An antibody Fv and its variants against a Dietzia DUF448 protein

The starting design was an antibody Fv that sat across a helix of a DUF448 domain-containing protein from Dietzia, with its light chain reaching neighboring loops and the C-terminal tail. Nothing here was measured experimentally; structures and binding effects alike are computational predictions.

Target sequence: MRVRHDQQQSAAEVRGPVRTCVGCRRRDSDSRLLRIVLDPRAAALSPDPGRRAVGRGAWVHRDQRCITTALDRKAFTRSLRITGNVSHDAISEVLETLSS

Starting design: VH: QVQLVESGGGVVRPGRSLRLSCAASGFTLSDYYMNWVRQAPGKGLEWVAYISRNHYVKYYRDSVKGRFTISRDDSKNTLYLQMNSLRTEDTAVYYCARQPNPFDPDPNPQEGMDVWGLGTTVTVSS VL: DIVMTQSPLSLSVTPGEPASISCRSSQSVLMHWGKNILDWYLQKPGHSPQLLIYLASNRASGVPDRFSGSGSGTEYTLKISRVEAEDVGVYYCMQSDIHPYTFGQGTKLEIK

Numbering runs sequentially along each chain, not by an antibody scheme. Heavy CDR2 lay over target Thr68, Leu71 and Asp72. In heavy CDR3, Phe103 nestled between that helix and the target loop carrying Cys24, while heavy Glu111 formed a salt bridge with target Arg65. Light CDR1 covered target Cys24, Arg26 and His61, and light CDR3 hydrogen-bonded to target Gln64 and Arg65. Each variant was built on and compared with the baseline, the best design so far, which changed only when a variant outranked it.

With isoleucine in place of heavy Ser52 and lysine in place of heavy Arg53, the first variant ranked far worse. The serine had grazed target Thr68, and the arginine had formed a salt bridge with target Asp72. The variant could not be placed reliably, so crowding by isoleucine and a poorer charge pairing are only possibilities.

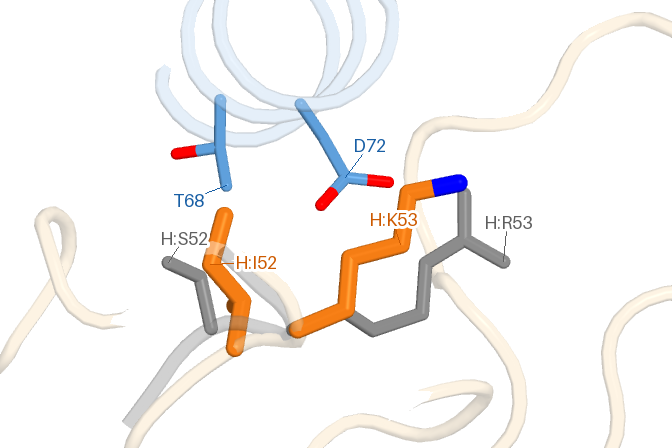
Heavy Ser52 to isoleucine and Arg53 to lysine, overlaid on the baseline pose near target Thr68 and Asp72, with old side chains gray, new ones orange and target residues blue. Here and below, any dashes link polar atoms that lie close in one sampled model; the text counts only contacts that most of the models share.

Histidine in place of heavy Val57, together with tyrosine in place of light Ile98, decreased predicted affinity sharply. The valine had rested against target Thr68 and Leu95, the isoleucine against target Arg2. Rings may fit poorly where these branched side chains sat, but there was no dependable structure to check.

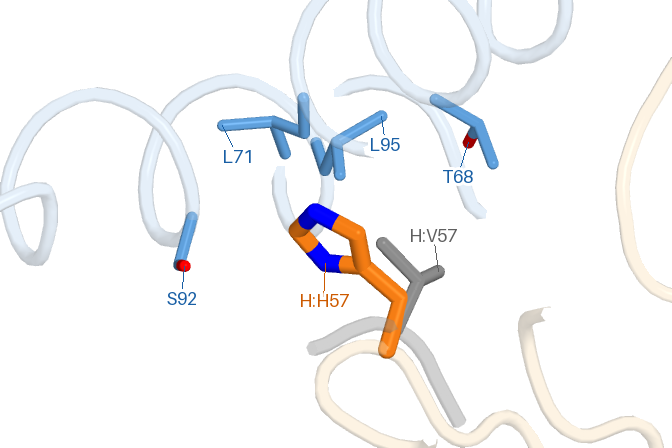
Heavy Val57 to histidine, overlaid on the baseline pose near target Thr68, Leu71 and Leu95.

Serine in place of light Trp33 ranked worse. The indole had lain against target Cys24 and Arg26, a surface that serine is probably too small to cover, although the new binding mode was uncertain.

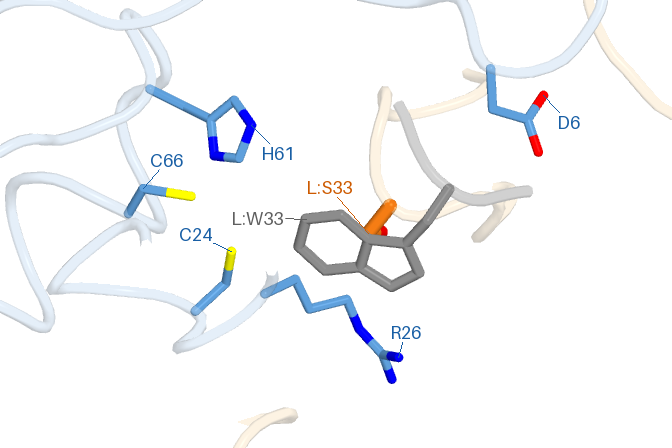
Light Trp33 to serine, overlaid on the baseline pose near target Cys24, Arg26 and His61.

A variant with tyrosine in place of heavy Asn54 and aspartate in place of light Ser96 was inferior by the score. The asparagine had made hydrogen bonds to target Asp72 and the backbone of target Leu71, while the serine's backbone had bonded to target Arg65. Without a trustworthy pose, the loss could not be traced to either site.

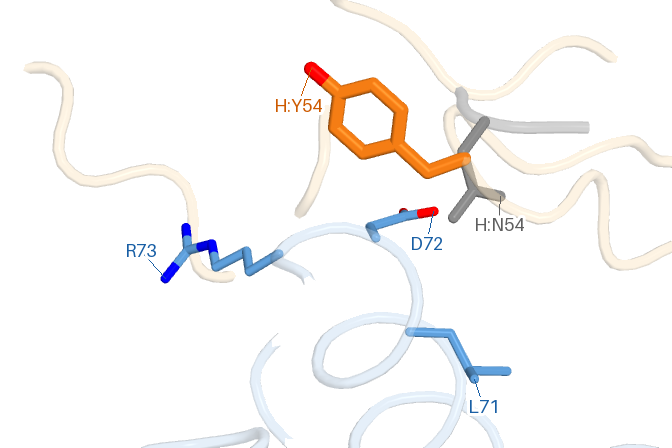
Heavy Asn54 to tyrosine, beside target Leu71, Asp72 and Arg73.

Predicted affinity decreased greatly with serine in place of heavy Asn54 and proline in place of light Ser28. The shorter heavy side chain might have missed the backbone of target Leu71. Equally, proline might have distorted light CDR1, although Ser28 there had only skimmed target Arg2 and Arg4. The modelled complex was too uncertain to decide.

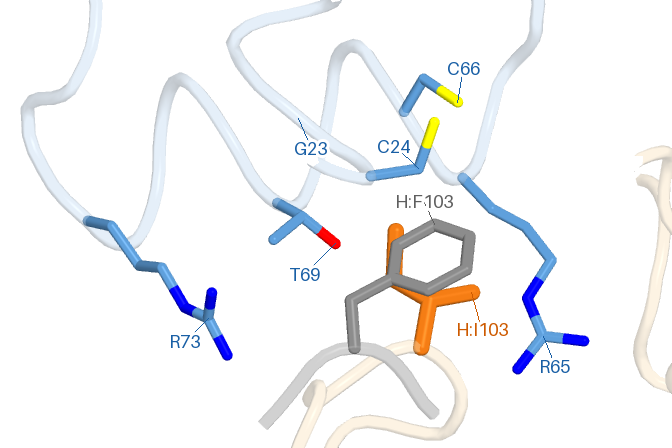
Heavy Phe103 to isoleucine, among target Cys24, Arg65, Cys66 and Thr69.

That variant was the sixth. The fifth, made just before it on the same baseline, had valine in place of heavy Tyr50 and isoleucine in place of heavy Phe103, and ranked worse. The tyrosine had only brushed target Thr68, whereas the phenylalanine had touched target Gly23, Cys24, Arg65, Cys66 and Thr69. Losing the latter ring seems the likelier cause, but the replacements came together and the pose was unresolved.

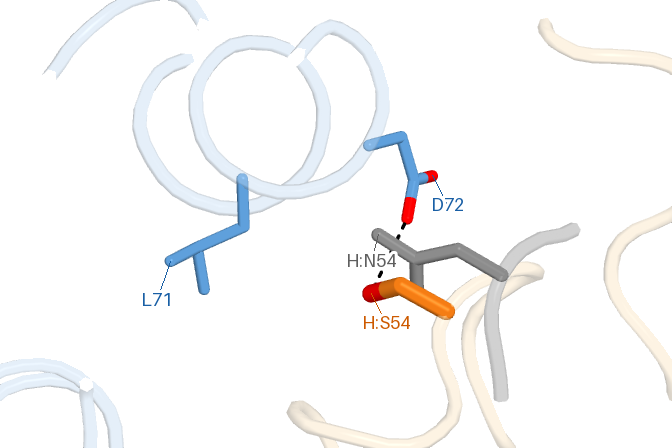
Heavy Asn54 to serine, beside target Leu71 and Asp72.

Isoleucine in place of heavy Tyr56 ranked better and became the baseline. The tyrosine had leaned on target His88, and the isoleucine made only glancing contact with target Leu71 and His88. A compact aliphatic group may suit this edge, though the contacts alone do not explain the gain.

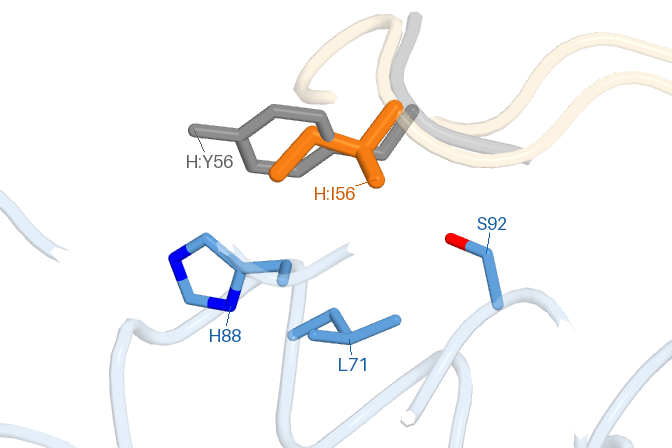
Heavy Tyr56 to isoleucine, near target Leu71, His88 and Ser92.

Serine in place of heavy Asn54, this time with asparagine in place of light Asp97, increased predicted affinity, and both were carried forward. Heavy Ser54 gave up the bond to the target Leu71 backbone but added a side-chain hydrogen bond to target Asp72, a natural partner for a hydroxyl. Light Asp97 had only grazed target Gln64 in the baseline, whereas the asparagine bonded to target Arg65 through backbone and side chain, as light Ser96 let go of that arginine. Neither replacement can take sole credit, but the result casts suspicion on the proline in the earlier pairing.

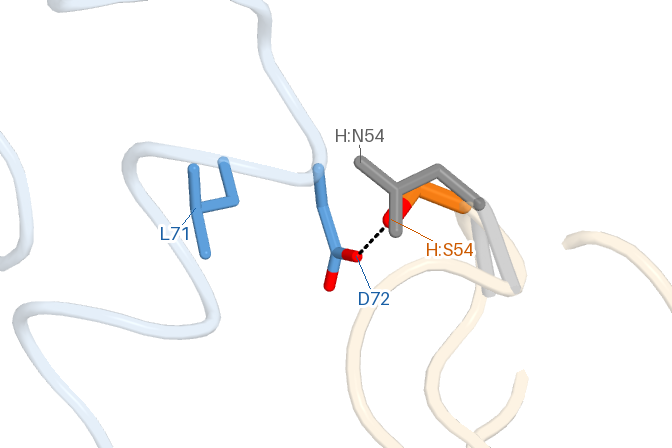
Heavy Asn54 to serine, with target Leu71 and Asp72.

With aspartate in place of light His99, the design was far inferior by the score. The histidine had hydrogen-bonded to target Gln64 and paired backbone to backbone with target Ser100. A short, charged side chain may not sustain that arrangement, though no reliable complex emerged to show it.

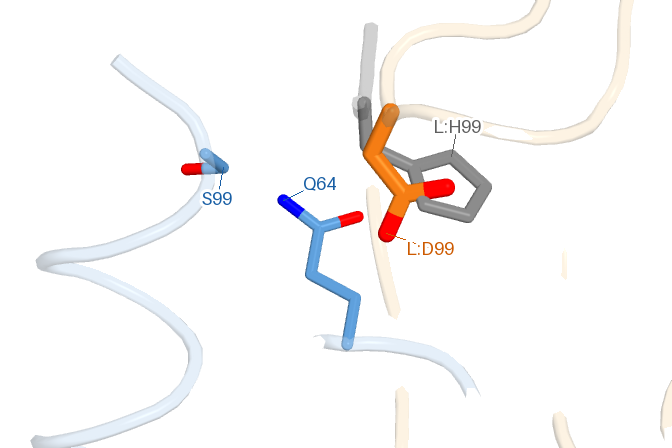
Light His99 to aspartate, near target Gln64 and Ser99.

Leucine in place of heavy Val57 ranked far worse. The valine had fitted against target Thr68 and Leu95, and the leucine variant had no well-defined pose. Since both residues are hydrophobic, size and branching probably matter here, consistent with the earlier histidine variant.

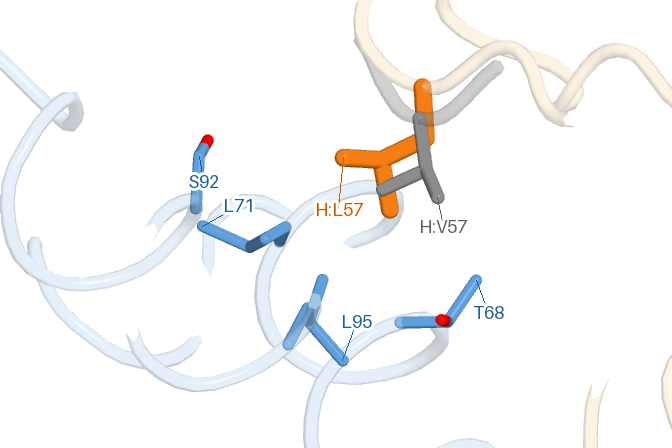
Heavy Val57 to leucine, near target Thr68, Leu71 and Leu95.

Predicted affinity decreased with alanine in place of heavy Phe103. The phenylalanine had contacted target Cys24, Arg65, Cys66 and Thr69, with a backbone hydrogen bond to target Arg73. Alanine held no lasting contact, and light Trp33 also lost touch with target Cys66. This single replacement suggests that the hollow needs a large side chain to fill it.

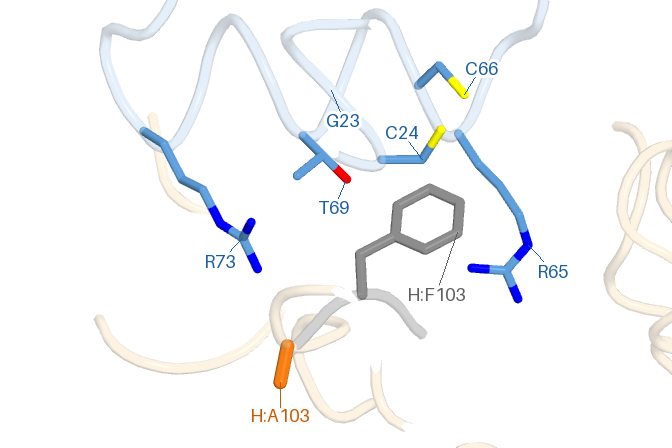
Heavy Phe103 to alanine, among target Cys24, Arg65, Cys66 and Thr69.

Tyrosine in place of light His32 ranked far worse. Histidine had both rested on target His61 and hydrogen-bonded to it. Tyrosine spread across target His61 and Asp63 without that bond, and light Ile98 came away from target Ser100. The longer ring may have nudged the light chain out of position.

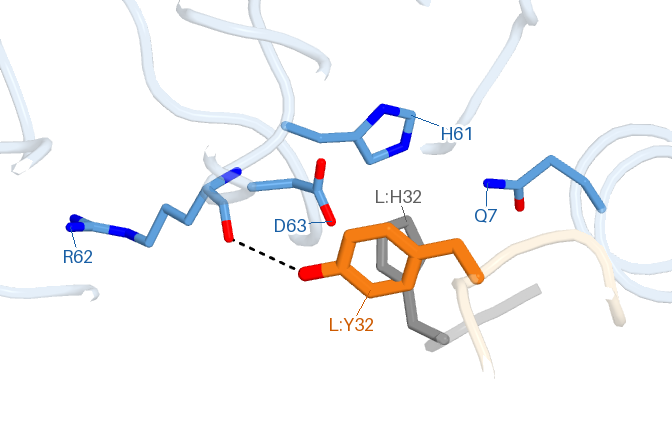
Light His32 to tyrosine, near target His61, Arg62 and Asp63.

Asparagine in place of heavy Ser52, combined with arginine in place of light Met31, brought a large decrease in predicted affinity. The serine had lightly touched target Thr68 and Asp72, and the methionine had lain along target Arg65. Repulsion between arginines is plausible, as is crowding at heavy position 52, but the pose was too uncertain to confirm either.

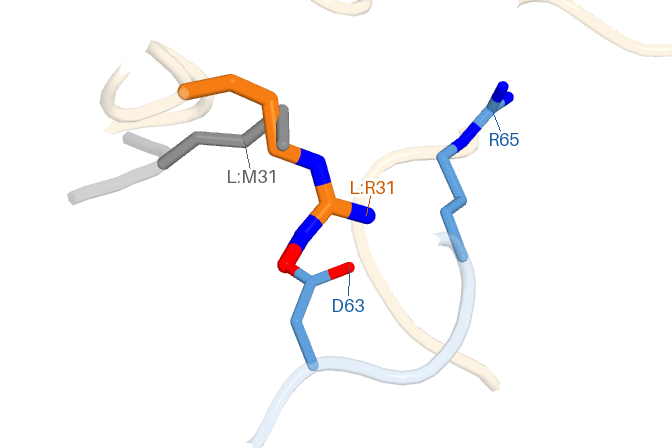
Light Met31 to arginine, near target Asp63 and Arg65.

The variant with histidine in place of light Ile98 and glutamine in place of light His99 was far inferior by the score. The isoleucine's contacts with target Ser99 and Ser100 vanished. The glutamine still met target Gln64, but without the former hydrogen bonds to it and to target Ser100, and light Asp1 also lost its bond to that serine. Release of the target's tail probably contributed.

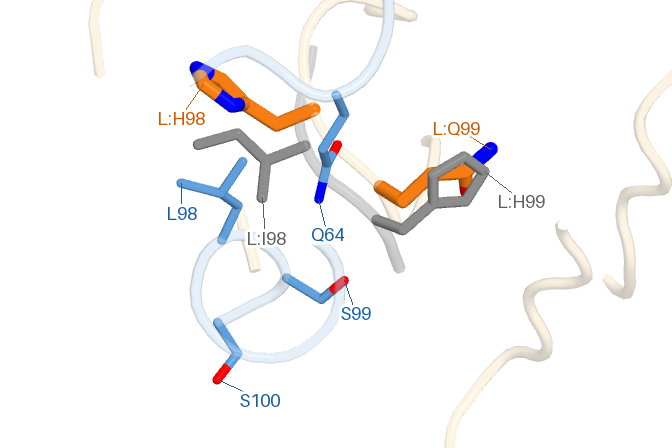
Light Ile98 to histidine and His99 to glutamine, near target Gln64, Ser99 and Ser100.

Tryptophan in place of heavy Tyr59 and phenylalanine in place of light Ile98 together ranked far worse. The tryptophan made fuller contact than tyrosine had, lying against target Leu95, Glu96 and Ser99. The phenylalanine, however, left the tail and merely brushed target Gln64, while light Asp1 and His99 lost their bonds to target Ser100. The added packing apparently did not make up for a loosened tail.

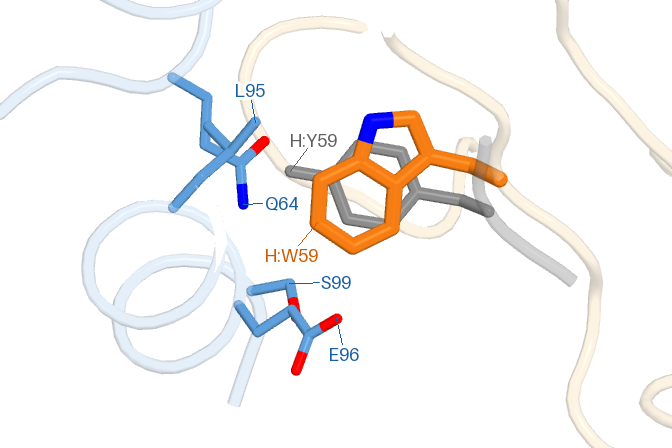
Heavy Tyr59 to tryptophan, near target Gln64, Leu95, Glu96 and Ser99.

Glycine in place of heavy His55 was superior by the score and joined the baseline. The histidine had made no persistent target contact, and glycine only just reached target Asp72. Nearby, heavy Ser52 took over from heavy Tyr33 in hydrogen-bonding to that aspartate. Glycine's backbone freedom may have let the loop settle around the carboxylate.

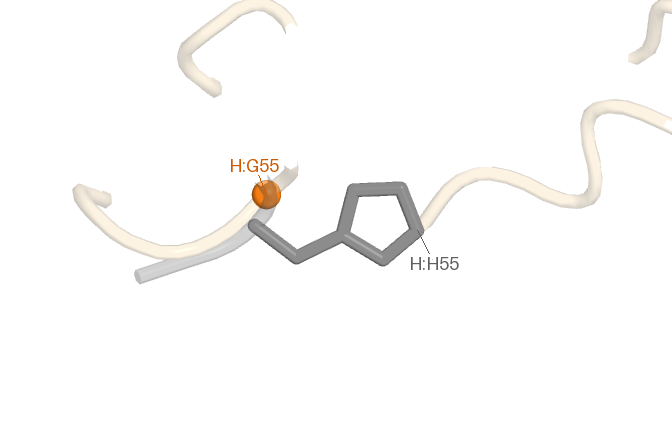
Heavy His55 to glycine, with no target residue close enough to be drawn.

With serine in place of light Trp33 and leucine in place of light Pro100, predicted affinity decreased steeply. The tryptophan had covered target Cys24, Arg26 and His61, while the proline scarcely met target Ser100. Serine alone had already been unfavorable, and removing the proline may also have loosened light CDR3, though the variant could not be positioned with confidence.

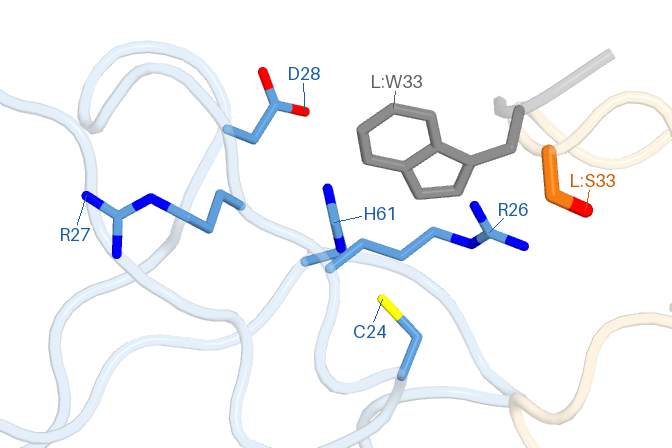
Light Trp33 to serine, near target Cys24, Arg26 and His61.

Phenylalanine in place of light Ser96, with tyrosine in place of light His99, ranked far worse. The phenylalanine's backbone bonded to target Arg65, which the serine had only grazed. The tyrosine kept hold of target Gln64 but lost the backbone pairing with target Ser100. Heavy Tyr33, Ser54 and Ile56 also gave up contacts, suggesting that the added bulk shifted the whole Fv.

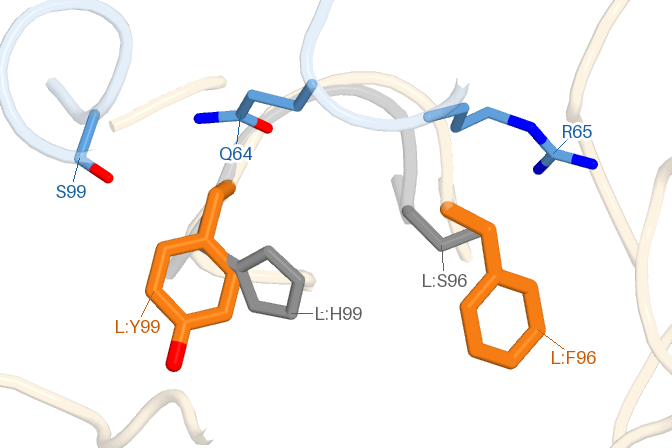
Light Ser96 to phenylalanine and His99 to tyrosine, near target Gln64, Arg65 and Ser99.

The best design overall carried heavy Ser54, Gly55 and Ile56 with light Asn97. It ranked far better than the start, and its interface was predicted with confidence.

Final design: VH: QVQLVESGGGVVRPGRSLRLSCAASGFTLSDYYMNWVRQAPGKGLEWVAYISRSGIVKYYRDSVKGRFTISRDDSKNTLYLQMNSLRTEDTAVYYCARQPNPFDPDPNPQEGMDVWGLGTTVTVSS VL: DIVMTQSPLSLSVTPGEPASISCRSSQSVLMHWGKNILDWYLQKPGHSPQLLIYLASNRASGVPDRFSGSGSGTEYTLKISRVEAEDVGVYYCMQSNIHPYTFGQGTKLEIK

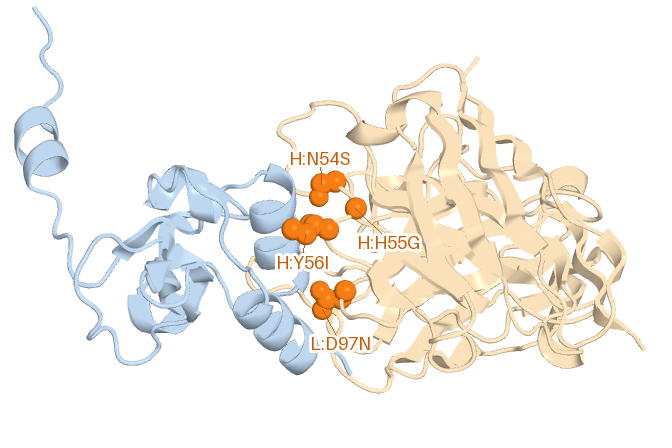
The whole final complex, with the target pale blue, the binder pale orange and side chains that differ from the start as orange spheres.

Against this target, the predictions favor a compact heavy CDR2: serines at 52 and 54 bonding to target Asp72, glycine at 55, isoleucine at 56 against target Leu71 and His88, and valine at 57 against target Thr68 and Leu95. They favor large aromatics at heavy 103 and light 33 around target Cys24, and the best design retained heavy Glu111 opposite target Arg65. On the light side, they prefer His32 against target His61, with light Ile98 and His99 holding the target's tail and Gln64. They argue against shrinking the two aromatic anchors, enlarging heavy Val57 or light His32, and putting an acid at light 99. Judging only from paired replacements, extra bulk at heavy 52 or in light CDR3 is also best avoided.